# A nanobody against a bacterial HEPN domain

A histidine, flanked along its helix by a phenylalanine and a tryptophan, marked this site on a bacterial RiboL-PSP-HEPN domain-containing protein. The binder was a 122-residue nanobody. All structures and binding effects described here were computed, and none was measured.

Target sequence: MKKDYSERSDLEKIKSNWNKVNGLYERKEWSTVILRASTSVELSANLVIRNELQNNKNNDSDFVSHLLIWANGIRGKFDKLLIPIFKGSDFEKELKKLNTKAQNINQERNSIAHSGQFKEKSTAEKIIKESQLIIETLIKQYHKDFELKKILEK

Starting nanobody: QVQLVESGGGSVQPGGSLRLSCVVSGYTFLNLYIGWFRQVPGKGLEWVSGIFPEEGSTYYADSVKGRFTISQDNAKNTVYLQMNSLKPEDTAMYYCAAADLGGSLRDVFQYWGKGTQVTVSS

Structure prediction before any mutation:
Amino acid sequence: MKKDYSERSDLEKIKSNWNKVNGLYERKEWSTVILRASTSVELSANLVIRNELQNNKNNDSDFVSHLLIWANGIRGKFDKLLIPIFKGSDFEKELKKLNTKAQNINQERNSIAHSGQFKEKSTAEKIIKESQLIIETLIKQYHKDFELKKILEK
Amino acid sequence: QVQLVESGGGSVQPGGSLRLSCVVSGYTFLNLYIGWFRQVPGKGLEWVSGIFPEEGSTYYADSVKGRFTISQDNAKNTVYLQMNSLKPEDTAMYYCAAADLGGSLRDVFQYWGKGTQVTVSS
Repeated sequence: MKKDYSERSDLEKIKSNWNKVNGLYERKEWSTVILRASTSVELSANLVIRNELQNNKNNDSDFVSHLLIWANGIRGKFDKLLIPIFKGSDFEKELKKLNTKAQNINQERNSIAHSGQFKEKSTAEKIIKESQLIIETLIKQYHKDFELKKILEK
Repeated sequence: QVQLVESGGGSVQPGGSLRLSCVVSGYTFLNLYIGWFRQVPGKGLEWVSGIFPEEGSTYYADSVKGRFTISQDNAKNTVYLQMNSLKPEDTAMYYCAAADLGGSLRDVFQYWGKGTQVTVSS
């Protein structure tokens, strides 16, 4: 018998991954920053999807896990799950604005993972900014005071 | 709209087999996700298995892997659940359900059958 979804572990993973992004940025590992930031975004999407489908709509946890596999990656999570979950709600509009940024993060991550492209500082900084915005917007649905550590100067 | 009719339930001894059928009528069978769920009275619904008819991909809960097989006959708009090596804990009302995953997920499964009873007892 599976237990209800507890977001505490996933929140800890998101914060831990973000601290690693900060360390990678300080070491000037631009491509790895992009990979790790994209993981943080996907973990945040997973948290929202599990809260909505398991906790709020009482779906079976194994079924939700199978949907998360089917809706693979940031693009899959946004297009196939997040936006449909909030269709008709006030948040849908915000999710569609975030989806443009999510597609960019997904494209930059894929170019590293599949094509071996090296990335520059400016690209990594853009991905950090976009990732932080997405993560905070998603998590604030449940934790209004949630903030990630600011990585970029000032 | 989409309608689902289950059949094939019944009583069987432990170790036995049953095959459930879910006939899907409606405009877009291939665009639907079809799932089997089960419910013991007083308990919540438990997802058992699912299939994406267009893709042909199949999925199973851990509790039934290796014993149950979901399949389709697209010519008949039918999804089957072959249940082998049945155990008393498989006793439940079995429902097929359909989701248009390209639509709203506020209610993930929009279409449900009325269910068919499976009873496994010695």

Numbering runs sequentially along each chain, with no antibody scheme. Every mutation was made in the binder, and each trial was built on and compared with the incumbent, the best design up to that point.

## CDR2 and the surroundings of target Trp70

Trial 1 changed Thr58 to Ala in CDR2, and the ranking was essentially unchanged. Neither residue kept a steady contact with the target, although binder Phe52 lost its packing on target His66. The starting design remained the incumbent.

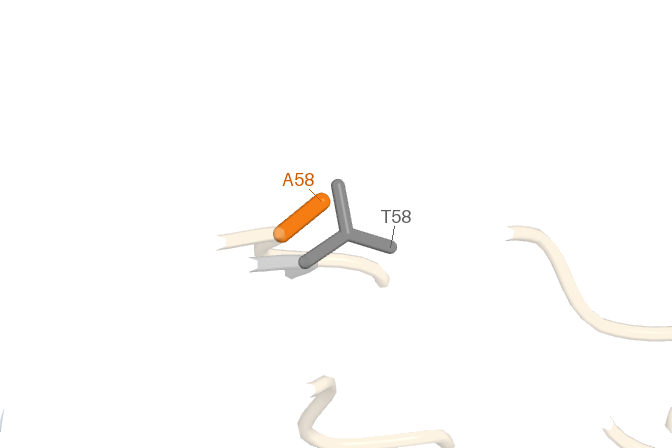
Thr58 to Ala, with no target residue near enough to draw; close-ups show old side chains in gray, new ones in orange and target residues in blue. These views use one predicted model apiece and draw its polar contacts as dashes; the text goes by what most predictions agree on, which may be fewer bonds.

Trial 2 paired Phe52 to Trp in CDR2 with Leu101 to Ala in CDR3, and predicted affinity fell sharply. Phe52 had rested on target His66 and Trp70, and Leu101 on Trp70. The variant could not be placed reliably and was dropped. A bulkier ring, lost cover for Trp70, or both may have been responsible.

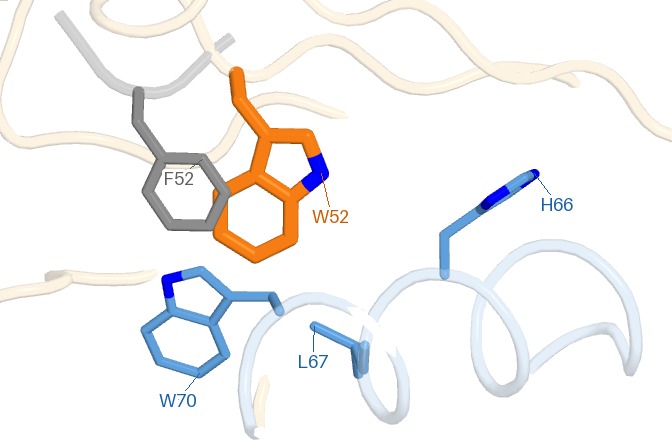
Phe52 to Trp, with target His66, Leu67 and Trp70.

## CDR3 and CDR1 around target Phe63

In trial 3, Gly102 to Arg and Val108 to Leu, both in CDR3, together ranked higher. Position 102 had no steady contact before or after. Val108 had packed against target Asn59 and Phe63, whereas Leu108 only grazed these and Leu53. Binder Trp47, in the framework, also lost a backbone hydrogen bond to target Asp60. The contacts did not explain the gain, and both mutations were carried forward.

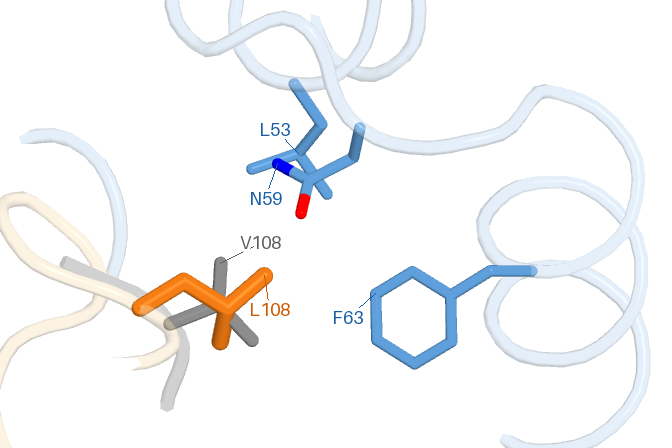
Val108 to Leu, with target Leu53, Asn59 and Phe63.

Trial 4 combined Tyr33 to His in CDR1 with Leu105 to Phe in CDR3, and was predicted to bind far worse. Tyr33 had packed on target Phe63 and His66 and hydrogen-bonded to the histidine. Leu105 had nestled against target Leu81, Pro84 and Ile85, with a backbone hydrogen bond to Pro84. No dependable pose emerged, and the damage could not be assigned to either mutation.

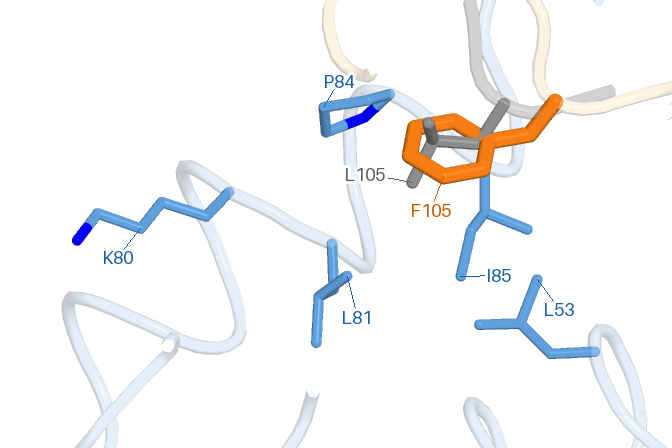
Leu105 to Phe, with target Leu53, Lys80, Leu81, Pro84 and Ile85.

Arg106 to Lys, in trial 5, ranked about level with the incumbent and was not kept. This CDR3 position had made a backbone hydrogen bond to target Lys57, while the lysine merely brushed Lys57 and Ile85. The arginine side chain appeared dispensable.

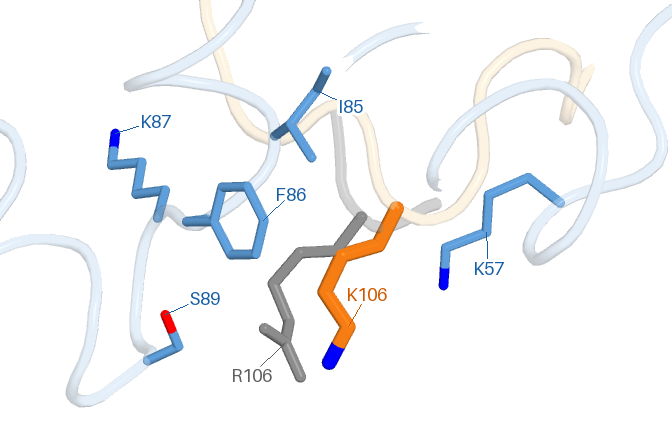
Arg106 to Lys, with target Lys57, Ile85, Phe86, Lys87 and Ser89.

Trial 6 took Ser104 to Asn, and predicted affinity hardly moved. The CDR3 serine had leaned on target Lys87, and the asparagine lightly touched Pro84 and Lys87. Either small polar residue seemed acceptable, and serine stayed.

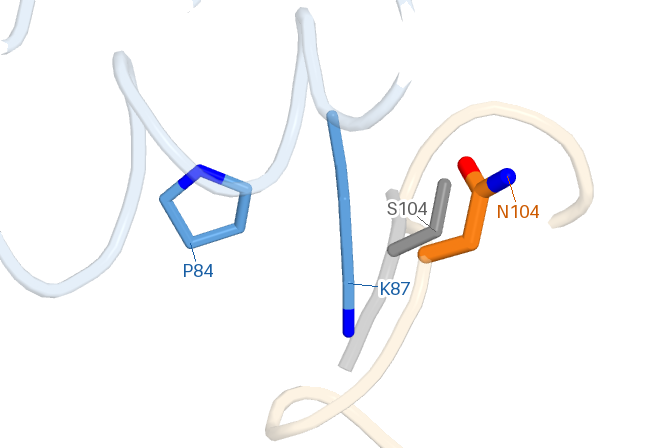
Ser104 to Asn, with target Pro84 and Lys87.

Tyr33 to Leu, tested alone in trial 7, was computed to be strongly unfavorable. The model no longer settled on a binding pose. Leucine is hydrophobic but has neither a ring nor a hydroxyl, so tyrosine's combination of packing on target Phe63 and hydrogen bonding to His66 probably mattered.

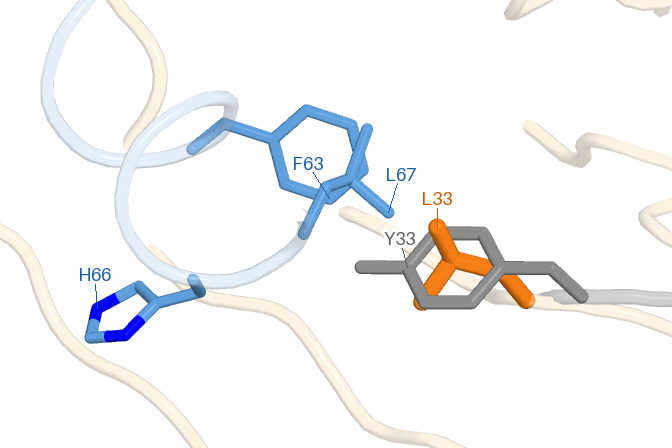
Tyr33 to Leu, with target Phe63, His66 and Leu67.

Trial 8 changed Phe109 to Thr in CDR3 and ranked far lower. The phenylalanine had packed on target Phe63, and without it the complex could not be modelled with confidence. A short, polar threonine probably could not replace that aromatic surface, so the trial 3 design remained the incumbent.

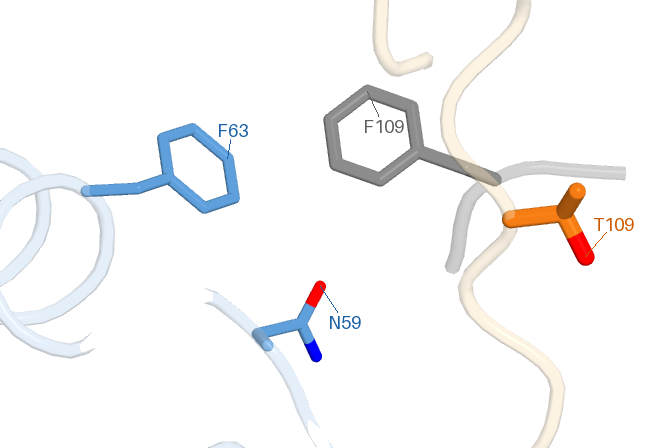
Phe109 to Thr, with target Asn59 and Phe63.

## The face opposite target His66

With Tyr59 to Gln in CDR2, trial 9, predicted affinity rose. In the incumbent, the tyrosine had lain against target His66 and Trp70; glutamine packed on target Asp62 and His66 instead. Binder Ser57 gained backbone and side-chain hydrogen bonds to His66, and the binder's Asp62 gained a backbone hydrogen bond to the target's Asp62. Binder Trp47 lost its packing on target His66, as did binder Ser104 on target Lys87. A slimmer, polar side chain may have let CDR2 settle closer to the histidine. Gln59 was carried forward.

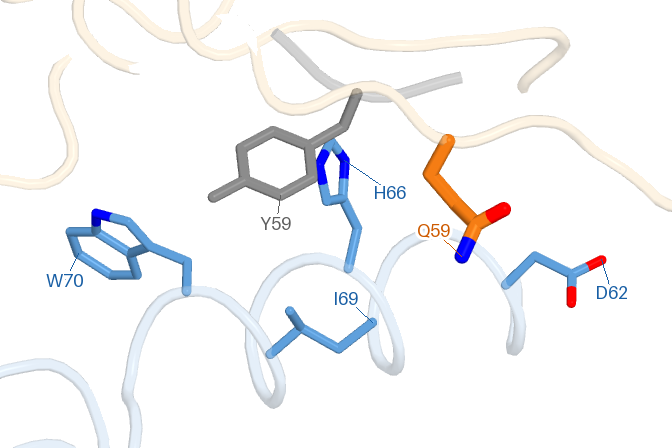
Tyr59 to Gln, with target Asp62, His66, Ile69 and Trp70.

Trial 10 introduced Tyr33 to Arg alongside the reversal Gln59 to Tyr, and was predicted to bind much worse. The contacts these positions had made with target Asp62, Phe63 and His66 gave way to an unresolved pose. Since earlier designs had docked with Tyr59, the likelier cause was the charged, flexible arginine replacing the ring at 33.

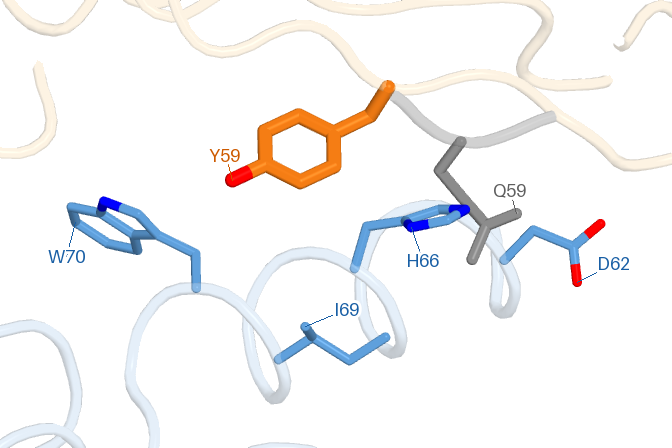
Gln59 to Tyr, with target Asp62, His66, Ile69 and Trp70.

Phe52 to Leu and Gln59 to Leu, together in trial 11, ranked lower. Leu52 kept target Trp70 but lost His66, while Leu59 kept His66 but lost target Asp62. The two Asp62 residues parted, removing both their hydrogen bond and a close approach of like charges, and binder Leu101 picked up target Leu67. Thinner packing around the histidine may have outweighed any benefit, though the mutations were not separated. Neither was kept.

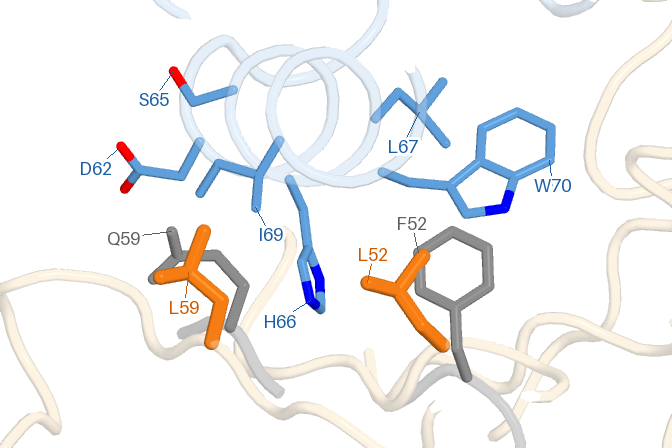
Gln59 to Leu and Phe52 to Leu, with target Asp62, Ser65, His66, Leu67, Ile69 and Trp70.

Trial 12 changed Gly50 to Glu in CDR2, and predicted affinity dropped steeply. Glycine had only skimmed target His66, yet the variant had no trustworthy pose. There may have been no room for a side chain, particularly a charged one.

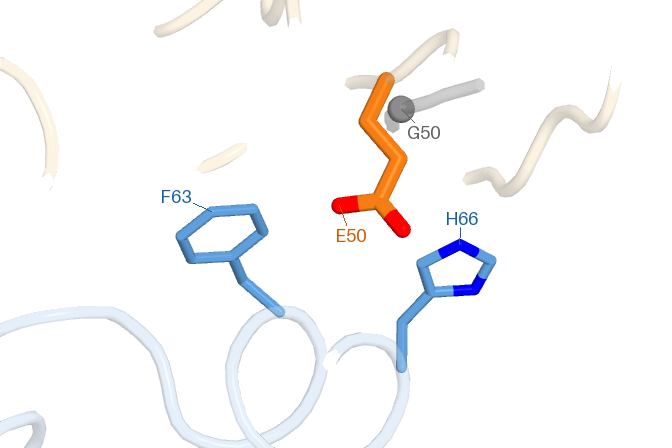
Gly50 to Glu, with target Phe63 and His66.

Phe52 to Glu, in trial 13, was computed to be highly unfavorable. The ring's packing on target His66 and Trp70 was replaced by no convincing binding mode. A carboxylate is costly to strip of water and probably made a poor partner for this largely aromatic surface.

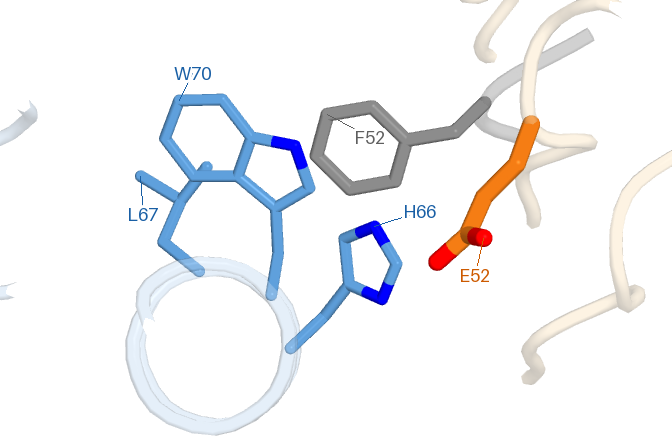
Phe52 to Glu, with target His66, Leu67 and Trp70.

Trial 14 tried Gly50 to Asn, which ranked far below the incumbent. The pose was again uncertain. Because a neutral amide also failed, charge alone could not explain trial 12; crowding near target His66 or a need for glycine's backbone freedom fitted both results. The trial 9 design stood.

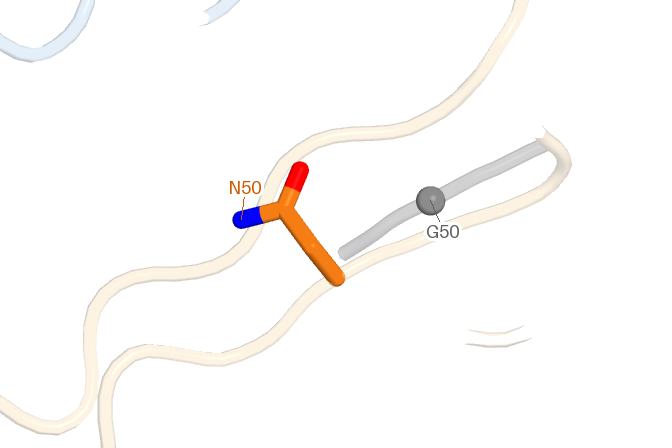
Gly50 to Asn, with no target residue close enough to be drawn.

## CDR3 from target Phe63 to Lys87

Trial 15 joined Ser104 to Thr with Leu108 to Gly, and was predicted to bind far worse. Thr104 lost the serine's faint contact with target Pro84 and Lys87. Leu108 had by then been packing on target Phe63, whereas glycine only grazed Asn59.

The pose shifted, bringing binder Phe52 onto target Leu67 and binder Glu55 onto Trp70. Binder Gln59 gained a hydrogen bond to His66 but left target Asp62, binder Trp47 left Phe63, and binder Ser57 lost its backbone bond to His66. Removing the hydrophobic side chain at 108 plausibly loosened the interface, but it was not tested alone. Both mutations were discarded.

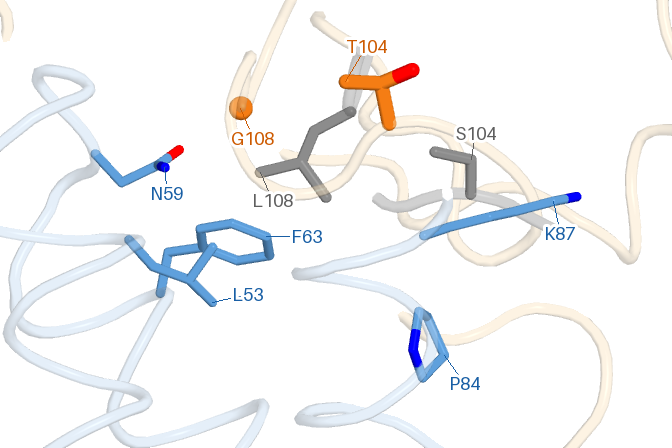
Leu108 to Gly and Ser104 to Thr, with target Leu53, Asn59, Phe63, Pro84 and Lys87.

Ala99 to Leu, in trial 16, was computed to be favorable. The CDR3 alanine had made no steady contact, while leucine just reached target Phe63 and Leu67. Binder Phe52 gained packing on Leu67, and binder Ser104 and Arg106 on target Lys87, although the hydrogen bond between the two Asp62 residues disappeared. Leucine may have filled spare space beside the hydrophobic patch, and it entered the incumbent.

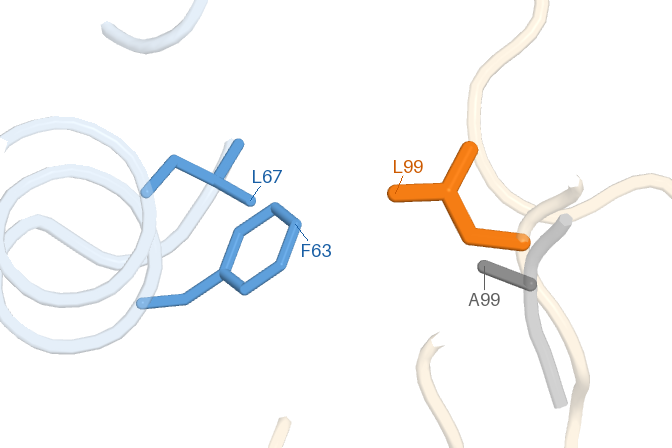
Ala99 to Leu, with target Phe63 and Leu67.

Trial 17 changed Leu105 to Glu, and predicted affinity fell a long way. Leucine had sat against target Leu81, Pro84 and Ile85, and no reliable pose survived its replacement. Placing a charge among these nonpolar side chains was probably too costly.

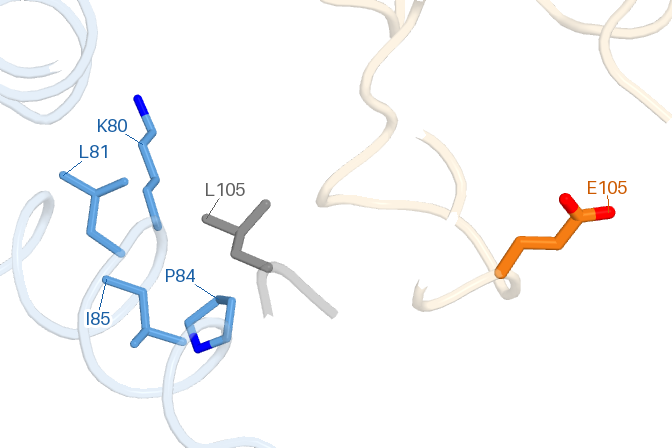
Leu105 to Glu, laid onto the earlier design's pose, with target Lys80, Leu81, Pro84 and Ile85.

Trial 18 combined Arg106 to Ala with Phe109 to Trp, and was predicted to bind better. Ala106 gave up the arginine's packing on target Lys87 and its hydrogen bond to that residue's backbone. It kept the backbone bond to target Lys57 and added one to Pro84. Trp109 preserved the packing on target Phe63 and hydrogen-bonded to target Asn59, something phenylalanine's ring cannot do. Binder Leu108 also came to rest on target Lys57. Either mutation could have supplied the gain, and both were kept.

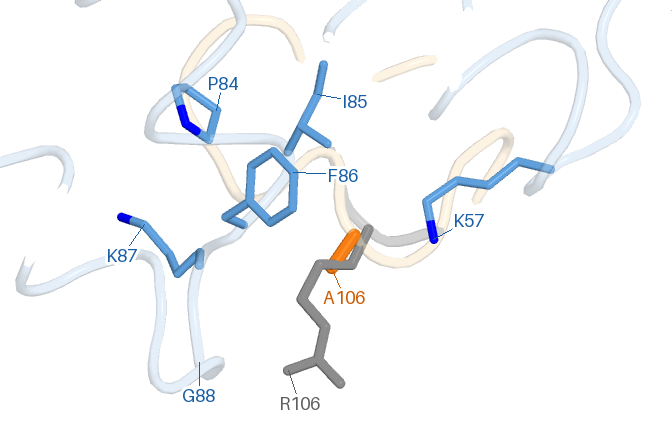
Arg106 to Ala, with target Lys57, Pro84, Ile85, Phe86, Lys87 and Gly88.

## What the target wants

The trial 18 design was the best overall and ranked far higher than the start, with a confidently predicted interface. It carried Tyr59 to Gln, Ala99 to Leu, Gly102 to Arg, Arg106 to Ala, Val108 to Leu and Phe109 to Trp.

Final nanobody: QVQLVESGGGSVQPGGSLRLSCVVSGYTFLNLYIGWFRQVPGKGLEWVSGIFPEEGSTQYADSVKGRFTISQDNAKNTVYLQMNSLKPEDTAMYYCAALDLRGSLADLWQYWGKGTQVTVSS

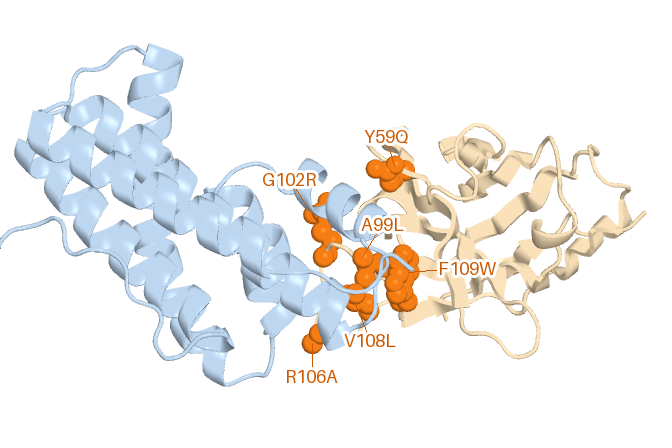
The final complex, with the target in pale blue, the binder in pale orange and side chains that differ from the start as orange spheres.

The predictions favored aromatic and hydrophobic cover for the target helix bearing Phe63, His66, Leu67 and Trp70. On the binder, that meant tyrosine at 33 for packing and a hydrogen bond, phenylalanine at 52, a large aromatic at 109 and leucine at 99, supported by Trp47, Leu101 and Leu108. Beside target His66, they favored glutamine over tyrosine at binder position 59, with Ser57 supplying hydrogen bonds.

A second patch, target Leu81, Pro84 and Ile85, was best served by leucine at binder position 105. Its neighbors were more forgiving: 104 accepted serine or asparagine, and 106 could make its backbone hydrogen bonds with only an alanine.

The predictions argued against charge at binder positions 52 and 105, against replacing Tyr33, against a small polar residue at 109 and, less conclusively, against stripping the side chain from 108. They also favored leaving Gly50 alone, despite how little it touched the target.